The binder covers a surface of its target, a DUF192 domain-containing protein from Ahrensia, that is made mostly of loops. Aromatic rings and prolines offer nonpolar contact there, alongside exposed backbone, a few charged side chains and a short stretch of helix.

Target sequence: MKIFISLLMFFFAAACGNAQEPMRLDVHAEKLTVYDQAEMLGQFDIEIAHTEAQRSAGLMHRVDLPESSGMLFVFDGEAQRFFWMQNTPTPLDIIYADAKGVIVHIARDTTPFSTTPIPSRAPAQYAFEIHAGFSQKLGINVGQTLKHPVIGVAQ

Starting minibinder, 66 residues long: MDDVVAVYKITDKNGKEYTLYLFEDDNGEYYAVVPISDGSGLKVIESDKSKDAEEAIEDVIKKLMQ

Modelled complex:
Amino acid sequence: MKIFISLLMFFFAAACGNAQEPMRLDVHAEKLTVYDQAEMLGQFDIEIAHTEAQRSAGLMHRVDLPESSGMLFVFDGEAQRFFWMQNTPTPLDIIYADAKGVIVHIARDTTPFSTTPIPSRAPAQYAFEIHAGFSQKLGINVGQTLKHPVIGVAQ
Amino acid sequence: MDDVVAVYKITDKNGKEYTLYLFEDDNGEYYAVVPISDGSGLKVIESDKSKDAEEAIEDVIKKLMQ
Repeated sequence: MKIFISLLMFFFAAACGNAQEPMRLDVHAEKLTVYDQAEMLGQFDIEIAHTEAQRSAGLMHRVDLPESSGMLFVFDGEAQRFFWMQNTPTPLDIIYADAKGVIVHIARDTTPFSTTPIPSRAPAQYAFEIHAGFSQKLGINVGQTLKHPVIGVAQ
Repeated sequence: MDDVVAVYKITDKNGKEYTLYLFEDDNGEYYAVVPISDGSGLKVIESDKSKDAEEAIEDVIKKLMQ
């Protein structure tokens, strides 16, 4: 197993090395902002995953996410949501929000490559992924609000 | 805070293996989750909540096997 697995994977990777390229979506013209009532806590450039295929790809294989950037996942309604870190090398904070953009749960400091499902712990219509540690650094907590033109539109 | 309290391997009628995760919520209720897709945003089969862990496990297996 261990002795030459890396050599075999290297040879196979040379044949298939580009099969799992990271998805890159357009950076939206509007930033996502996090508010504690009237107080702005931070702003992020975002890519938005709308389709099932985009939500599945997510930040898999991404190593180049800028520190003030994130990915917003948009679902068609509120339900308990599950994410994991499969094929995801960048440590993330996962911020779950309801249909109005109110934060219902934050999974902080996720483990890269883990395949343990991470529940929203409440009905969520949005998930927002940023670099691990930034939610704590900016004081982002449950009950605060994600604001962006796409949040709350389908009310 | 919901914690994973057990992990099981299960096999469907076609021999396909799945991983079942048993969660316990802050109210001491259990629910079982079986991932059925790959990728960042998961598709899952999820049990109803129950105070009895075995009921949650049986429920998700029933839903998975239909």

The binder's strands lie against target Phe82 and Pro117, while its loop from Asp38 to Lys43 runs past target Arg55, Ser56 and Trp84. Each trial mutates the running best, initially the starting design. All structures and outcomes here are computed, and none has been confirmed by experiment.

## Trial 1: Positions 1, 31 and 38

The binder mutations are Met1 to Gln, Tyr31 to Leu and Asp38 to Ser. On the target, Met1 grazes Arg121, Tyr31 rests on Phe82, and Asp38's backbone hydrogen-bonds to Ser56.

The variant ranks about level with the start and is dropped. Ser38 keeps the backbone bond, while Leu31 only brushes Phe82 and binder Glu46 stops leaning on it, suggesting some tolerance around that ring.

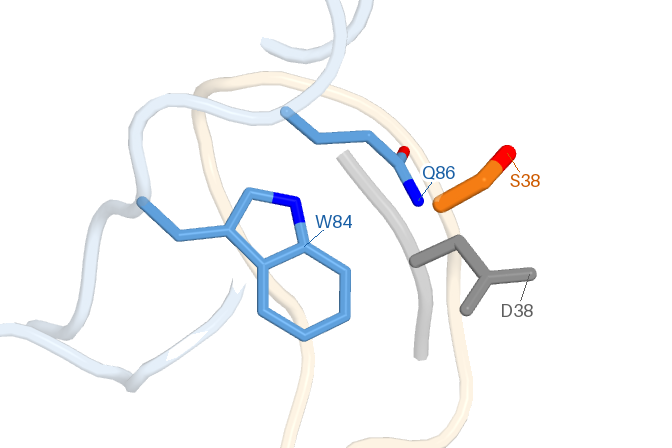
Asp38 to Ser near target Trp84 and Gln86, with the old side chain gray, the new one orange and target residues blue. In every panel, a dashed line is a polar contact in that particular model; the text follows the consensus of the predictions, so the two can differ.

## Trial 2: Positions 4, 21 and 35

Next come Val4 to Leu, Tyr21 to Glu and Pro35 to Arg. Val4 skims target Thr116, Tyr21 lies against Thr116 and Pro117 while hydrogen-bonding to Thr115's backbone, and Pro35 meets Trp84.

This design scores far below the start. It has no reliable predicted placement, so one can only suspect that charges suit these nonpolar contacts poorly.

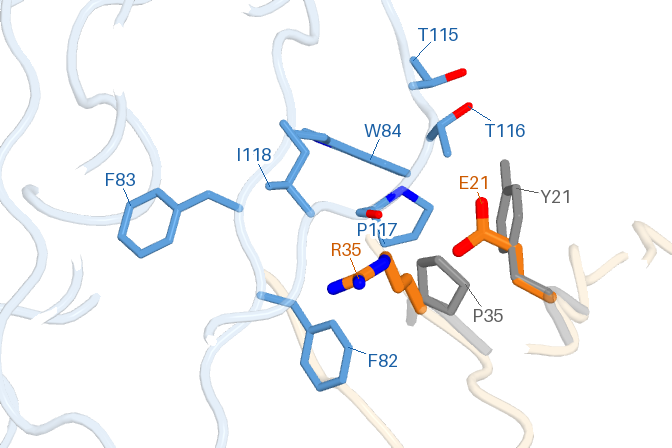
Tyr21 to Glu and Pro35 to Arg, laid onto the earlier pose near target Trp84, Thr115 and Pro117.

## Trial 3: Position 11

Thr11 to Lys changes a residue on the binder's first strand that has no lasting target contact.

The result ranks far higher and becomes the running best. Lys11 makes no steady contact either, so the contacts leave this gain unexplained.

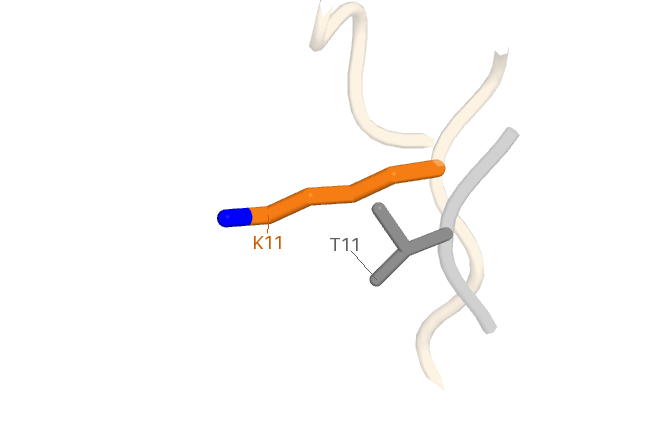
Thr11 to Lys, with no target residue close enough to draw.

## Trial 4: Positions 4 and 21

Val4 to Ala trims a residue that brushes target Thr116. Tyr21 to Phe removes the hydroxyl that bonds to target Thr115's backbone.

The ranking hardly moves, and neither mutation is kept. Phe21 sits against Thr116 and Pro117, so the ring may matter more than the hydrogen bond.

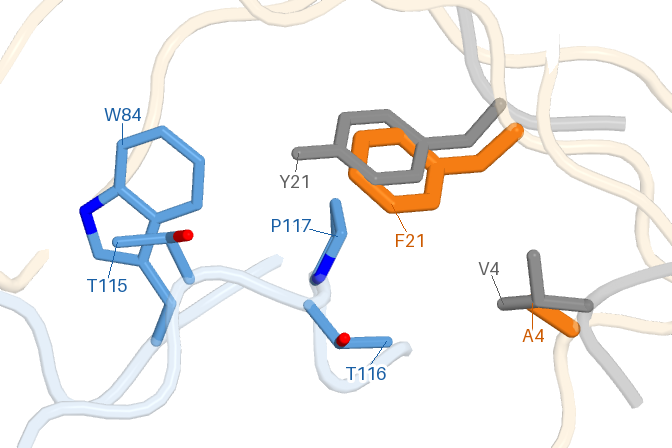
Tyr21 to Phe and Val4 to Ala, with target Thr115, Thr116 and Pro117.

## Trial 5: Position 33

Val33 to Ala shortens a side chain on the third strand that presses on target Phe82.

It scores below the running best. Ala33 still reaches Phe82, but binder Phe23 loses its contact with Pro117, and binder Lys43 no longer lies against Glu52. Valine's bulk probably helps seat the surrounding interface.

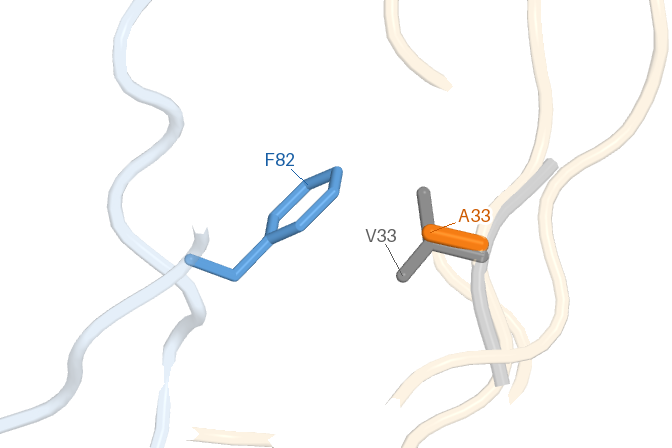
Val33 to Ala beside target Phe82.

## Trial 6: Three aromatic rings

This trial combines Asp38 to Tyr, Leu42 to Tyr and Val44 to Phe. Asp38's backbone bonds to target Ser56, and Val44 touches Phe82. Leu42 nestles among Phe82, Phe83, Trp84 and Pro117, its backbone hydrogen-bonded to that of Phe82.

The variant ranks far lower, and its position on the target is uncertain. Crowding is a plausible cause, though no single ring can be blamed.

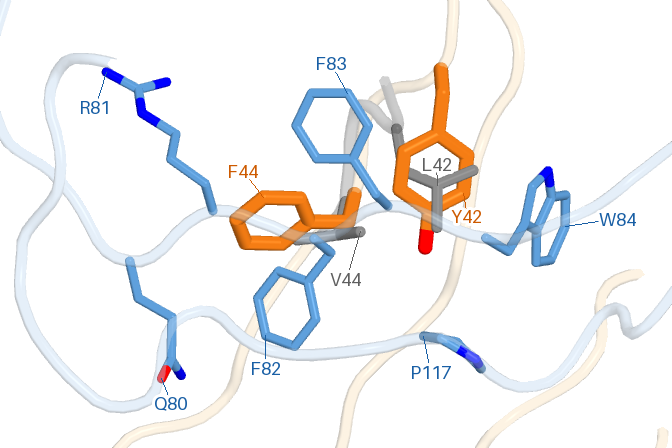
Leu42 to Tyr and Val44 to Phe, laid onto the earlier pose near target Phe82, Trp84 and Pro117.

## Trial 7: Positions 21, 42 and 46

Here Leu42 to Tyr, in the target's aromatic cluster, joins Tyr21 to His and Glu46 to Asp. Tyr21 contacts target Thr115 and Pro117, while Glu46 hydrogen-bonds to Gln80 and leans on Phe82.

Together they score far below the running best. Tyr42 leaves Trp84 and Pro117 for the helix around target Glu52, and the hydrogen bonds to Thr115, Gln80 and Arg55 disappear. The new contacts apparently cannot replace the old.

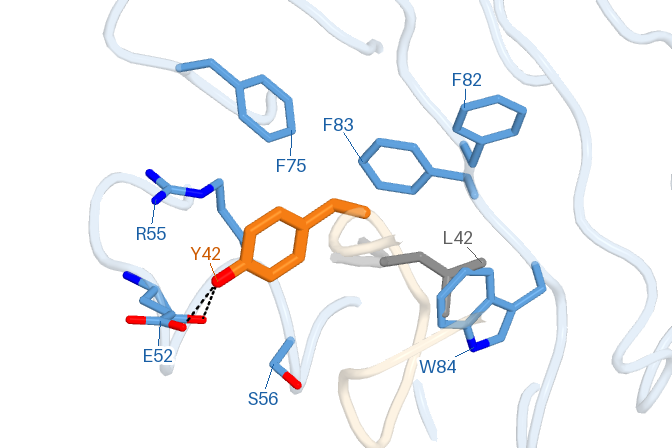
Leu42 to Tyr among target Glu52, Arg55, Phe75, Phe83 and Trp84.

## Trial 8: Positions 33 and 36

Val33 to Ile adds a carbon against target Phe82. Ile36 to Leu alters a loop residue with no steady target contact.

The pair ranks higher and is carried forward. Ile33 spans Phe82 and Pro117, while Leu36 still has no steady partner. Fuller nonpolar packing may help, but the two effects are not separated.

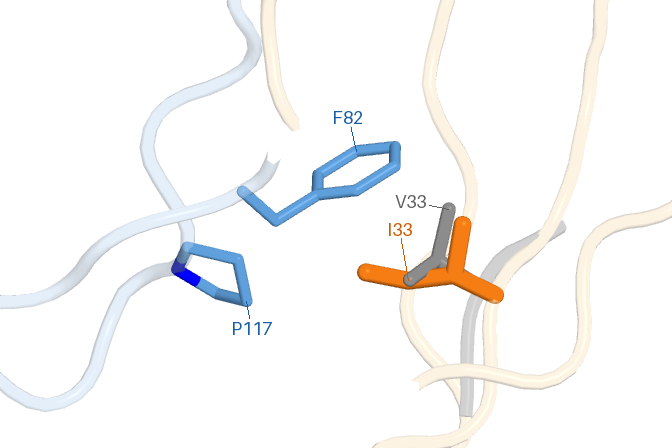
Val33 to Ile with target Phe82 and Pro117.

## Trial 9: Positions 33 and 46

Ile33 to Val shortens the side chain spanning target Phe82 and Pro117, and Glu46 to Thr replaces Gln80's hydrogen-bond partner.

The design scores about even with the running best, which stays. Val33 loses Pro117, and binder Tyr31 takes over bonding to Gln80. Either such rearrangement compensates or isoleucine's extra reach matters little.

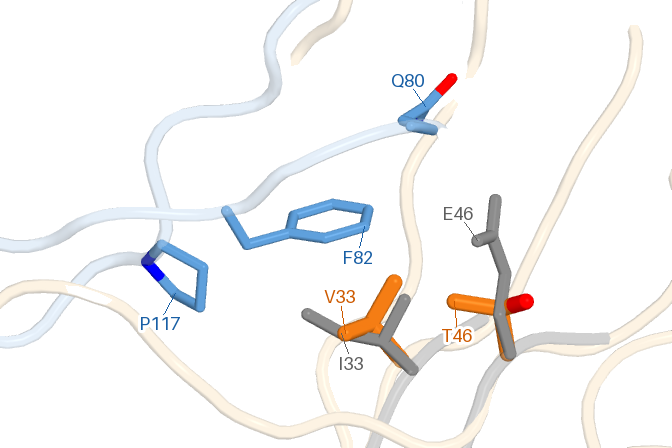
Ile33 to Val and Glu46 to Thr near target Gln80, Phe82 and Pro117.

## Trial 10: Positions 31, 33 and 43

The mutations are Tyr31 to Phe, Ile33 to Leu and Lys43 to Gln. Tyr31 and Ile33 share target Phe82, Ile33 also meets Pro117, and Lys43 lies along Glu52.

This combination ranks far lower. The nonpolar contacts persist and Gln43 hydrogen-bonds to Glu52, so the contacts explain little. Losing a positive charge beside Glu52 could matter, as could leucine's different branching.

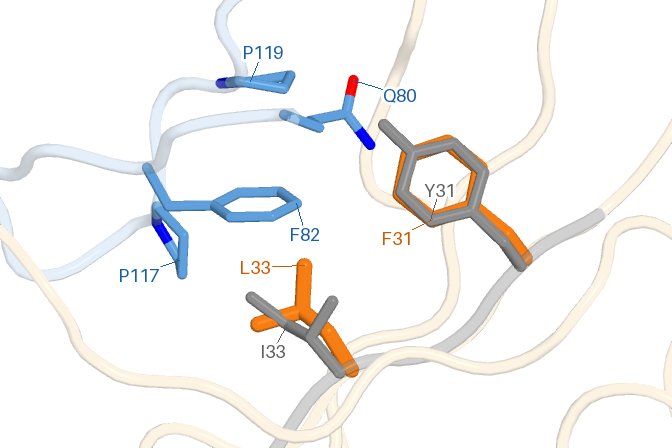
Ile33 to Leu and Tyr31 to Phe with target Gln80, Phe82 and Pro117.

## Trial 11: Positions 2 and 42

Asp2 to Leu replaces a residue that touches target Pro119 and forms a salt bridge with Arg121. Leu42 to Ile reshapes the side chain against Phe82, Trp84 and Pro117.

The variant scores far below the running best. Leu2 has no steady contact, and although Ile42 keeps its partners, binder Phe23 comes off Pro117. The lost charge pair, the altered shape or both may be responsible.

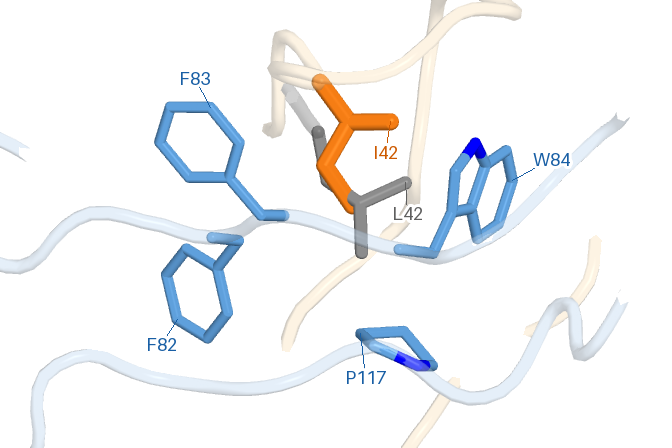
Leu42 to Ile among target Phe82, Phe83, Trp84 and Pro117.

## Trial 12: Positions 1, 41 and 65

Met1 to Glu, Gly41 to Ala and Met65 to Gln arrive together. Met1 grazes target Arg121, Gly41 shares a backbone hydrogen bond with Arg55, and Met65, in the binder's helix, has no lasting contact.

The design ranks far higher and takes over as the running best. Ala41 keeps the bond and sets its methyl against Arg55, Phe75 and Phe83, while Glu1 settles against Arg121. Filling a small hollow and approaching an opposite charge could both contribute.

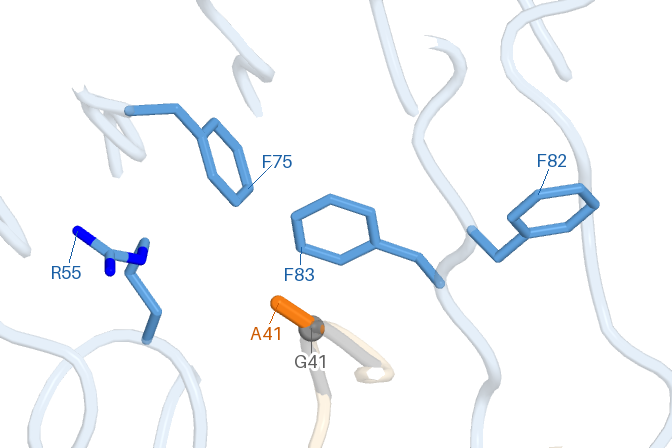
Gly41 to Ala beside target Arg55, Phe75 and Phe83.

## Trial 13: Position 40

Ser40 to Thr adds a methyl to a loop residue that hydrogen-bonds to the backbones of target Ser56, Ala57 and Trp84.

It ranks much the same and is not adopted. Thr40 preserves those bonds and also touches Gly58, Phe73 and Phe83, so extra contact here seems to add little.

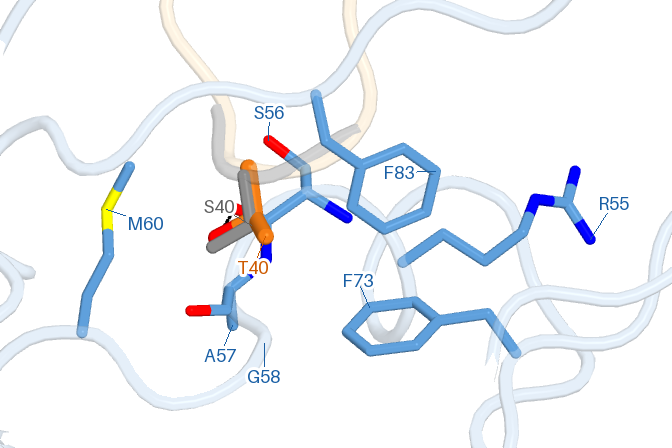
Ser40 to Thr near target Ser56, Ala57, Gly58, Phe73 and Phe83.

## Trial 14: Positions 2, 41 and 42

Asp2 to Ile removes the salt bridge to target Arg121. Ala41 to Val enlarges the side chain facing Phe75 and Phe83, and Leu42 to Tyr the one facing Phe82 and Trp84.

The result ranks far lower. Ile2 merely skims Arg121, Val41 loses the backbone bond to Arg55, and Tyr42 bonds to Thr115 in place of binder Tyr21. The loop may be overfilled, compounding the lost charge.

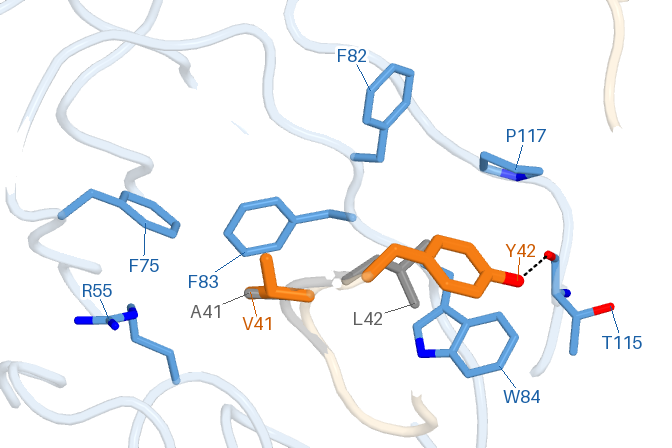
Ala41 to Val and Leu42 to Tyr with target Arg55, Phe75, Trp84 and Thr115.

## Trial 15: Position 2

Asp2 to Trp, on its own, puts a large ring where the acid meets target Pro119 and Arg121.

This scores below the running best. Trp2 touches both residues and Gln80 but cannot form the salt bridge, and binder Glu46 loses Gln80 and Phe82. Charge appears more useful here than bulk.

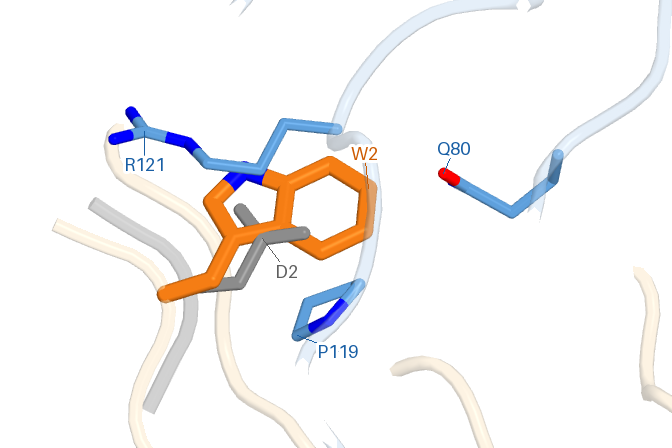
Asp2 to Trp with target Gln80, Pro119 and Arg121.

## Trial 16: Positions 1, 38 and 46

This set is Glu1 to Asp, Asp38 to Trp and Glu46 to Ile. Glu1 rests on target Arg121, Asp38 now just brushes Met60, Trp84 and Gln86, and Glu46 contacts Gln80 and Phe82.

The variant ranks lower. Trp38 lies against Trp84, but the shorter Asp1 scarcely reaches Arg121, and Ile46 cannot keep the hydrogen bond to Gln80. Those losses may outweigh the new aromatic contact.

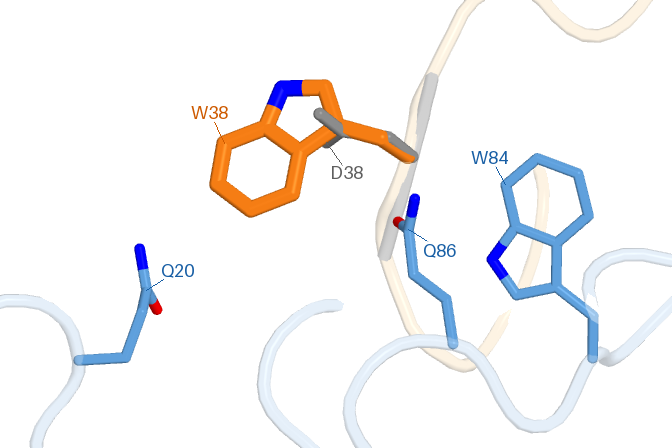
Asp38 to Trp near target Trp84 and Gln86.

## Trial 17: Two alanines

Ile33 to Ala and Leu42 to Ala cut back side chains that both cover target Phe82 and Pro117.

The pair scores far below the running best. Neither alanine reaches Pro117, and Ala42 retains only Trp84, losing even its backbone bond to Phe82. The nonpolar center is probably left underfilled.

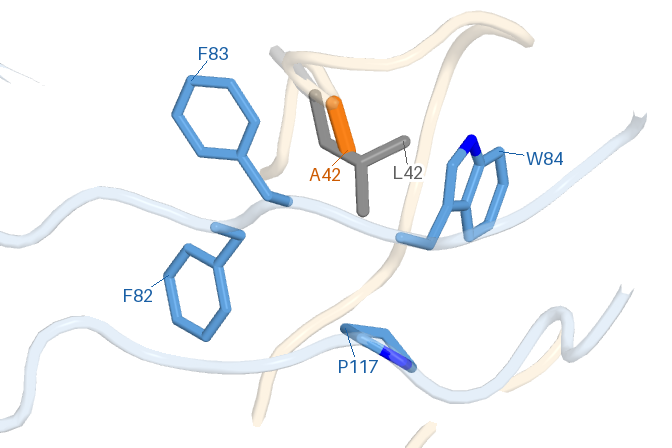
Leu42 to Ala among target Phe82, Phe83, Trp84 and Pro117.

## What the predictions favor

The overall best design comes from trial 12 and ranks far above the start, with a confidently predicted interface. It carries Met1 to Glu, Thr11 to Lys, Val33 to Ile, Ile36 to Leu, Gly41 to Ala and Met65 to Gln.

Final sequence: EDDVVAVYKIKDKNGKEYTLYLFEDDNGEYYAIVPLSDGSALKVIESDKSKDAEEAIEDVIKKLQQ

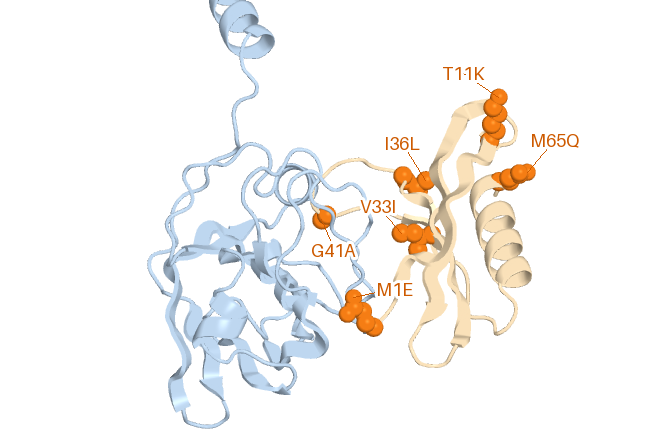
The final complex, with the target pale blue, the binder pale orange and side chains that differ from the start as orange spheres.

The predictions favor a closely fitted nonpolar center over target Phe82, Trp84 and Pro117. The binder supplies it with rings at 21 and 23, isoleucine or valine at 33, leucine at 42 and valine at 44. Every variant replacing Leu42 ranks far lower, although none changes it alone. Binder residues 39 to 42 add backbone hydrogen bonds, with serine or threonine at 40 and a small alanine at 41.

Around that center, the favored design pairs opposite charges: binder Glu1, Asp2 and Asp26 by target Arg121, and binder Lys43 by target Glu52. Lysine at binder position 11 is also favored, for reasons the contacts do not show. The predictions argue against losing the acid at position 2 or shrinking 33 to alanine, and against combinations that crowd the loop, hollow out the center or put charges on its nonpolar contacts.